A helical minibinder for a bacterial transporter

Our target was a bacterial transporter, or possibly a single domain of one.

Here is the target sequence: MPAPTFHPRDPLHGITLATIVQHLADRHGWAEMARRIPVRCFMFDPTVTSSLKFLRKTPWARQKVENWFILELPERPPEPRPDPPMPGEDRQPDGV

And here is the starting minibinder: GRRLRRRLRRLIRFYIRIALEGLDAEEWAEEHGDRELERLLAELIHLAYNVHEVLVYLEDNPRRLTERRLDRIERKLERAERELRRLRRRAGQ

The two are predicted to dock like this:
């Protein structure tokens, strides 16, 4: 199998999951994290440690936390991206 | 709308119940080594969470609330609840 491809525009390069969780909790508070992602580790006695345990085994939740962090970053790679996931159209829900 | 916001809050509570019950069942499946059930529950929870993102968006943008959007969301949540019940019965719950 080929090795994983490095993307020079990976906004999370060098940033740990612990840093991401701590940052979001500091900026928004655990109550807001629980509102967006209603899981027990954000709702009841939240800590970074308990959150990491859950997020490491729950890829969909980790991705949501990481994507939330990315959307709040003020910086972008110097090269343009073809279609950023930014507004210019109403957000449309995907079906369940 | 006051009525539409009340309905939105009810649907958020409905989603939260499904999500928490699903996570509990996923943990049970992991502990008992039922990997197929674990995968099916993880998939269900992920799909239900995508619906929740729409609910959070509408909570932050109440001018976008419509009966049609809430009807669609409710149908998806009802389908998710039925599937959760089916999977939990398979687990003996």
């Amino acid at each position: 199998m080929p090795a994983p491809t490095f993307h020079p525009r990976d906004p999370l390069h060098g940033i740990t999951l612990a840093t991401i969780v701590q940052h979001l909790a500091d900026r928004h508070g655990w109550a807001e994290m629980a509102r967006r992602i209603p899981v027990r580790c954000f709702m009841f006695d939240p800590t970074v440690t308990s959150s990491l345990k859950f997020l490491r085994k729950t890829p969909w939740a980790r991705q949501k936390v990481e994507n939330w962090f990315i959307l709040e970053l003020p910086e972008r790679p110097p090269e343009p991206r073809p279609d950023p996931p930014m507004p210019g159209e109403d957000r449309q829900p995907d079906g369940v | 709308g006051r009525r539409l916001r009340r309905r939105l809050r009810r649907l958020i509570r409905f989603y939260i119940r499904i999500a928490l019950e699903g996570l509990d069942a996923e943990e049970w499946a992991e502990e008992h080594g039922d990997r197929e059930l674990e995968r099916l529950l993880a998939e269900l929870i992920h799909l239900a969470y995508n619906v929740h993102e729409v609910l959070v968006y509408l909570e932050d943008n109440p001018r976008r609330l419509t009966e049609r959007r809430l009807d669609r969301i409710e149908r998806k949540l009802e389908r998710a609840e039925r599937e959760l019940r089916r999977l939990r019965r398979r687990a003996g719950q």

The site on the target had two neighbouring parts. One ran from helical Arg35 and Arg36, through a loop holding Pro38 and Val39, to Arg40, Met43 and Phe44. The other included Phe54, Lys57, Thr58, Trp60 and Lys64. So picture hydrophobic patches among positive charges, faced by two helices of the binder. Every structure and every effect on binding that follows came from computation, with nothing measured in an experiment. Each design made one edit to the parent sequence, meaning the best sequence up to that point.

Design 1. We began with H46F, in the binder's second helix, where His46 rested against the target's Trp60. Against the target, the H46F form was predicted to perform on a par with the parent sequence. Phe46 kept the Trp60 contact and also reached the target's Lys64. Either ring apparently served, and His46 stayed.

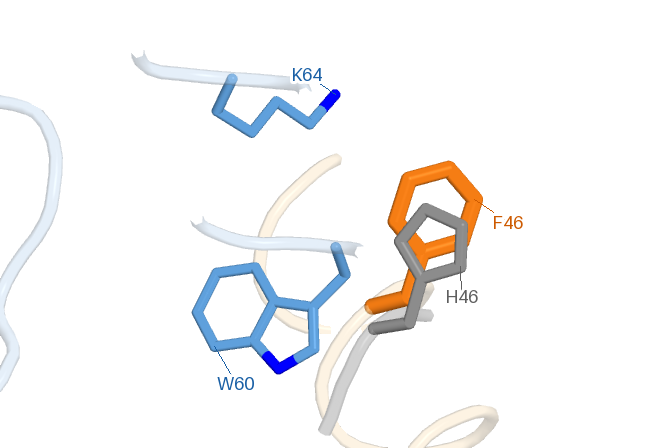
H46F beside Trp60 and Lys64, with the old side chain in gray, the new one in orange and the target's residues in blue. Dashes in these pictures mark polar contacts in a single prediction; the text follows the consensus of the predictions, so the two can differ.

Design 2. Next door, I45M replaced an isoleucine that also leaned on the target's Trp60. The complex between the target and the I45M variant was computed to be tighter than that of the parent sequence. Yet Met45 only grazed Trp60, so the contacts did not explain the gain. Met45 was carried forward.

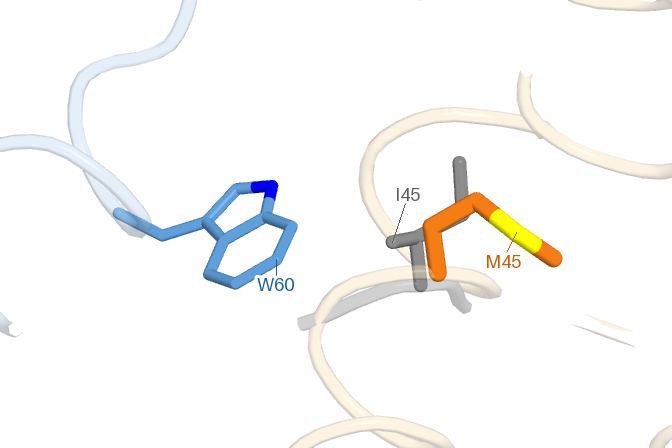
I45M beside the target's Trp60.

Design 3. A turn earlier in that helix, A42N replaced an alanine that just brushed the target's Trp60. Honestly, the A42N mutant looked like an improvement in the predictions. The binder shifted, and Asn42 made light contact with both Thr58 and Trp60 of the target. A longer side chain may have helped span the gap, though such faint contacts were thin evidence. Asn42 joined Met45 in the parent sequence.

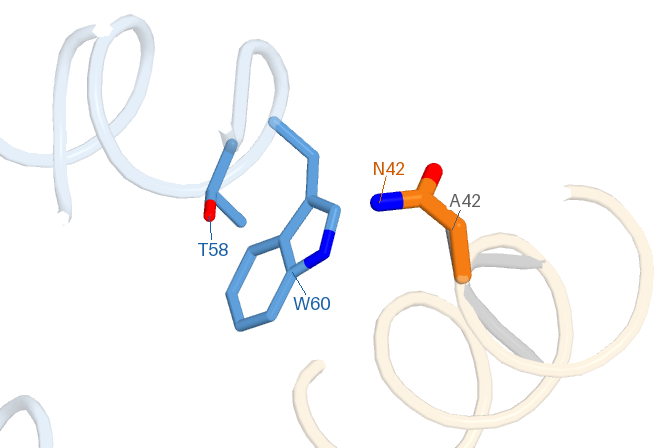
A42N near the target's Thr58 and Trp60, with the old binder laid onto the new pose.

Design 4. Toward the far end of the second helix, E59L replaced a glutamate that formed a salt bridge with the target's Arg35. Should the binder carry E59L, the prediction went, its affinity would fall steeply. The binder could no longer be placed on the target with confidence, so there were no new contacts to trust. Leucine cannot pair with arginine's charge, and that loss was the likely cause.

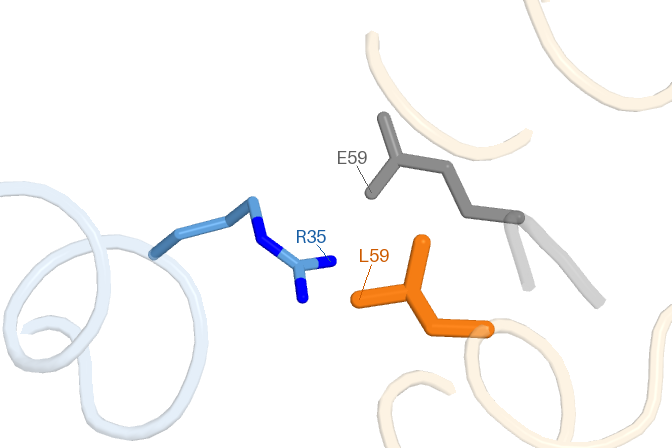
E59L with the target's Arg35.

Design 5. At the same position, E59D shortened the acid that paired with the target's Arg35 by one carbon. The E59D form was predicted to do about as well against the target as the parent sequence. Aspartate still made the salt bridge. Set beside leucine, this suggested that charge mattered here more than exact length. Glu59 remained.

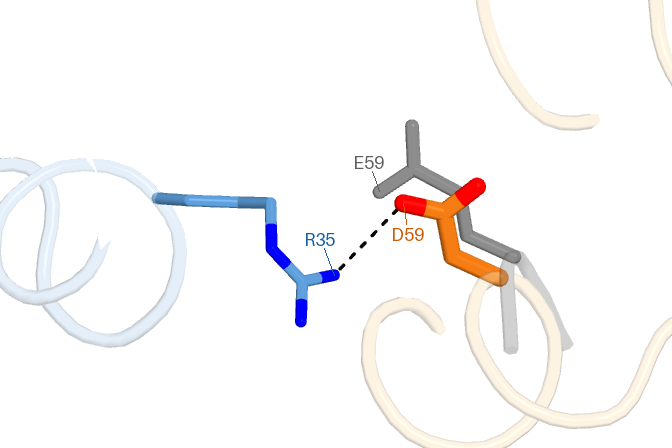
E59D with the target's Arg35.

Design 6. Over in the first helix, L23E put an acid in place of a leucine that lay against the target's Val39 and Phe54. The modelled complex with the L23E variant held together far more tightly than that of the parent sequence. Glu23 kept both contacts, added packing against the target's Arg40, and hydrogen-bonded to that residue's backbone. The binder also shifted, bringing its Tyr49 back against the target's Pro38. Glutamate probably did two jobs, its carbon stem standing in for leucine while its tip accepted a hydrogen bond in positively charged surroundings. Glu23 was carried forward.

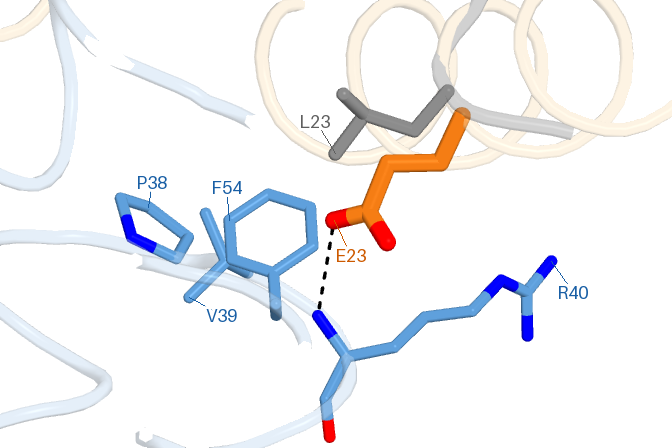
L23E among the target's Pro38, Val39, Arg40 and Phe54.

Design 7. Back in the second helix, V56Q replaced a valine that sat against the target's Arg36. Frankly, the V56Q mutant looked like a step backward in the calculation. Gln56 still touched Arg36 and made hydrogen bonds to the target's backbone at Arg35 and Arg36, but the binder moved and its Ile16 left the target's Pro38. The new bonds seemingly did not repay the disturbance elsewhere, and Val56 stayed.

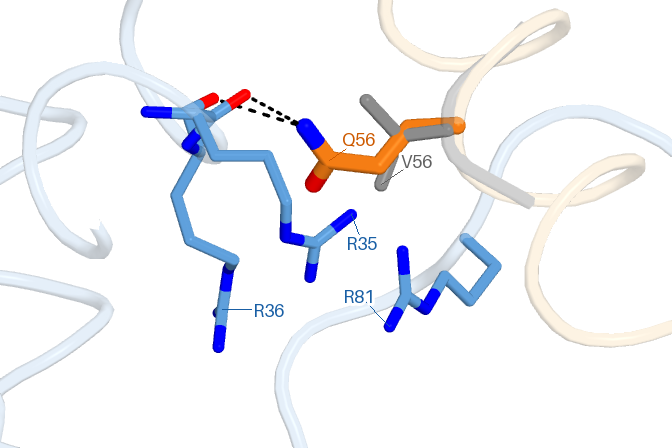
V56Q with the target's Arg35, Arg36 and Arg81, the old binder overlaid on the new pose.

Design 8. L47K put a positive charge on the second helix, at a leucine that had no lasting contact with the target. With L47K in the binder, affinity was expected to hold steady. Lysine found no regular partner either, which was presumably why the swap mattered so little. Leu47 was retained.

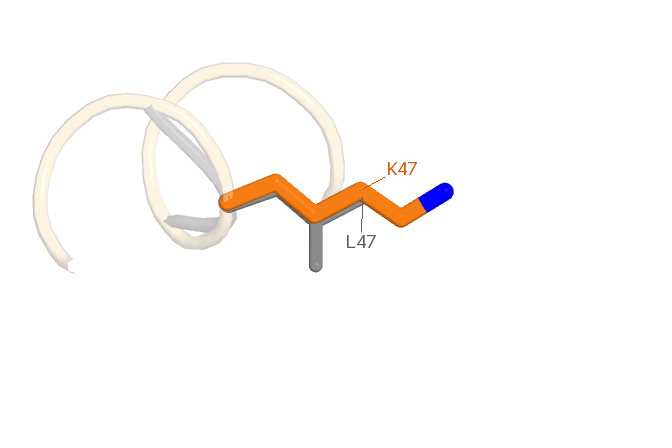
L47K, with no target residue near enough to be drawn.

Design 9. N42L replaced the asparagine that lightly touched the target's Thr58 and Trp60. Against the target, the N42L form came out level with the parent sequence in the predictions. Leu42 settled against Thr58. Since leucine matched asparagine, the earlier gain over alanine may have owed more to size than to polarity. Asn42 was kept.

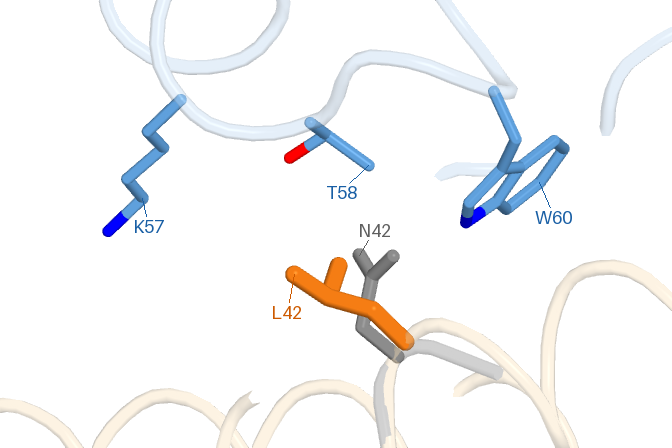
N42L near the target's Lys57, Thr58 and Trp60.

Design 10. E53D shortened a second-helix glutamate that both lay along the target's Lys64 and formed a salt bridge with it. The complex with the E53D variant was predicted to be looser than that of the parent sequence. Asp53 had no consistent target contact, the binder shifted, and its Glu23 came away from the target's Val39. Unlike position 59, this position appeared to need glutamate's full reach.

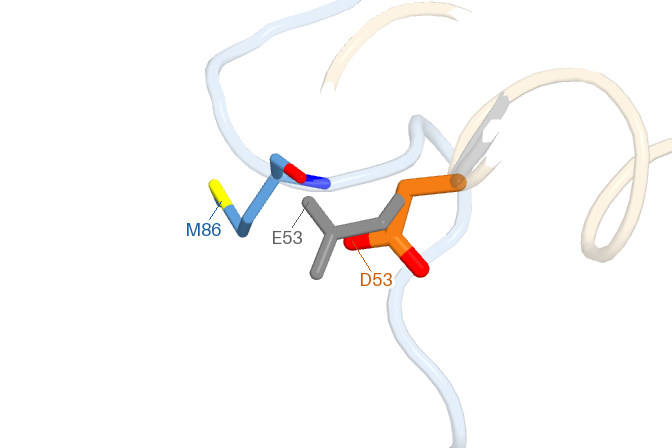
E53D with the target's Met86, the old binder laid onto the new pose.

Design 11. In the first helix, L20R replaced a leucine nestled against the target's Arg40 and Met43. Honestly, the modelled L20R mutant looked like a long step backward. Arg20 lay against the target's Phe44 instead. The binder gained hydrogen bonds from Tyr15 to the target's Pro38 backbone and from Asn42 to the target's Trp60. But its Asp24 lost a salt bridge to Arg40, while its Ile16 and Met45 lost their packing against Pro38 and Trp60, respectively. A long, positive side chain so near the target's Arg40 plausibly unsettled the whole patch.

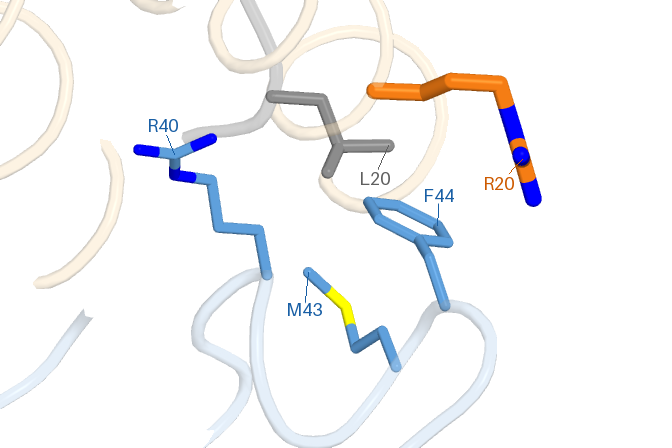
L20R beside the target's Arg40, Met43 and Phe44.

Design 12. H52E replaced a second-helix histidine that hydrogen-bonded to the target's Arg35 backbone and rested on its Pro38. Were the binder to carry H52E, its computed affinity would drop sharply. The binder adopted a different pose, with Glu52 against the target's Val39, Phe54 and Trp60 and bonded to the Arg40 backbone, roughly where its own Glu23 had been. Histidine offers a ring and a hydrogen-bond donor, and charged glutamate offers neither, which may be why the original arrangement gave way.

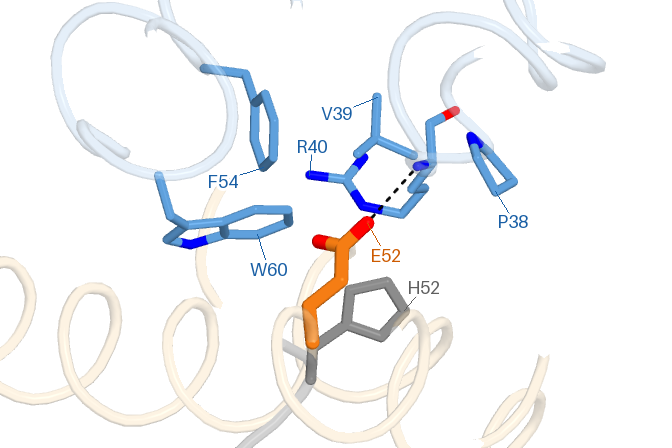
H52E among the target's Pro38, Val39, Arg40, Phe54 and Trp60, with the old binder overlaid on the new pose.

Design 13. E23D shortened the glutamate that touched the target's Val39, Arg40 and Phe54 and bonded to the Arg40 backbone. Against the target, the E23D form was predicted to perform far worse than the parent sequence. Asp23 formed a salt bridge with Arg40 but gave up the packing and the backbone bond, and the binder's Ile16 lost the target's Pro38. Negative charge alone, it seemed, was not enough here.

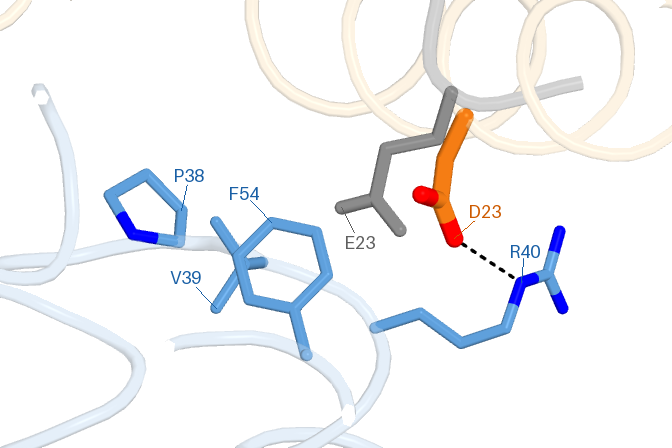
E23D with the target's Pro38, Val39, Arg40 and Phe54.

Design 14. E23Y exchanged that same glutamate, with its packing and its bond to the target's Arg40 backbone, for an aromatic residue. The computed complex with the E23Y variant was much weaker than that of the parent sequence. Tyr23 touched the same three target residues but lacked the backbone bond. The binder shifted, its Ile16 reached the target's Met43, and its Tyr49 and His52 lost their bonds to the target's backbone at Arg36 and Arg35. The bulky ring probably pushed both helices out of register. Glu23 stayed.

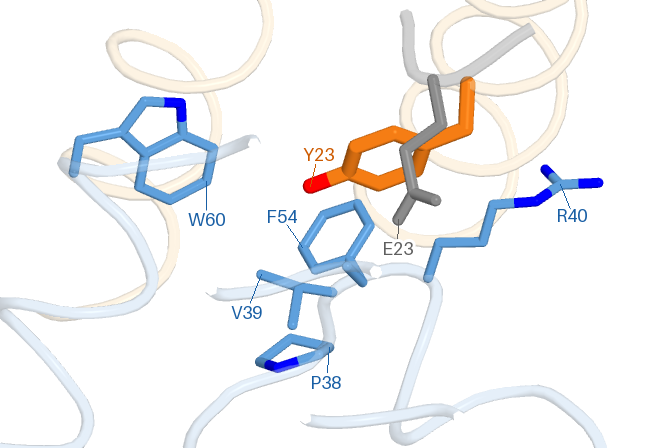
E23Y with the target's Pro38, Val39, Arg40, Phe54 and Trp60.

Design 15. V56I added one carbon to the valine lying against the target's Arg36. In all honesty, the V56I mutant looked like a wash in the predictions. Ile56 leaned on the target's Arg35 instead. One branched hydrophobic residue apparently did as well as the other, and the parent sequence kept valine.

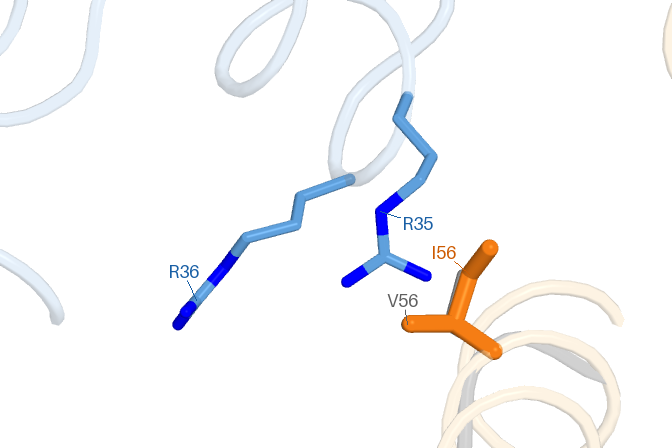
V56I near the target's Arg35 and Arg36, with the old binder laid onto the new pose.

Design 16. V56M gave that same valine, the neighbour of the target's Arg36, a longer and unbranched replacement. Should the binder carry V56M, its affinity was expected to fall. Met56 still touched Arg36, but the binder shifted. The contacts alone did not explain the loss, although the results for glutamine, isoleucine and methionine together suggested a preference for a compact side chain branched close to the backbone.

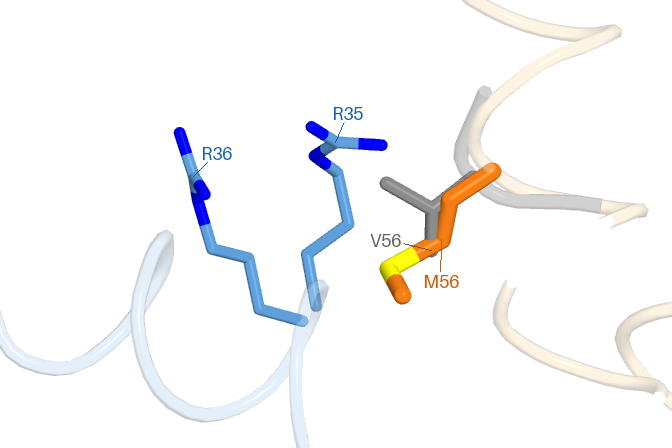
V56M near the target's Arg35 and Arg36.

The best overall was therefore design 6, which carried I45M, A42N and L23E. It was predicted to bind far better than the starting sequence, and its interface was modelled with confidence.

Here is its sequence: GRRLRRRLRRLIRFYIRIALEGEDAEEWAEEHGDRELERLLNELMHLAYNVHEVLVYLEDNPRRLTERRLDRIERKLERAERELRRLRRRAGQ

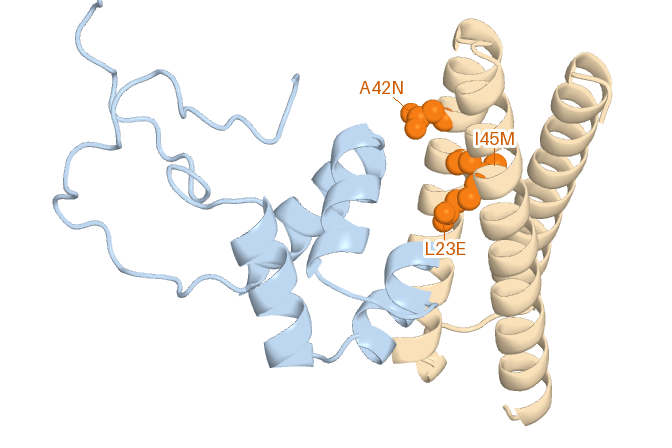
The whole final complex, with the target in pale blue, the binder in pale orange and the side chains that differ from the start as orange spheres.

So what did this target want from a binder? On the first helix, the predictions favored glutamate at position 23, long enough to lie across the target's Val39 and Phe54 while bonding to the Arg40 backbone. Leucine, aspartate and tyrosine all fell well short of it. They also favored hydrophobic leucine over arginine at position 20. On the second helix, they favored histidine at 52, a full-length glutamate at 53 for the target's Lys64, valine or isoleucine at 56, and either acid at 59 for the target's Arg35. Near the target's Thr58 and Trp60, they preferred methionine at 45 and asparagine or leucine at 42, and accepted either histidine or phenylalanine at 46.

Other binder residues supported the modelled interface but were never varied. Tyr15 and Ile16 covered the target's Pro38, Tyr49 spanned both parts of the site, and Asn50 bonded to the target's Lys64. The binder's Asp24, Glu30 and Asp60 paired with the target's Arg40, Lys57 and Arg35, respectively.

The predictions argued against a positive charge at 20, an acid at 52, a shortened acid at 23 or 53, a long flexible chain at 56, and a hydrophobic replacement for the acid at 59. Above all, they favored acids that could reach their partners while leaving the surrounding packing and backbone hydrogen bonds intact.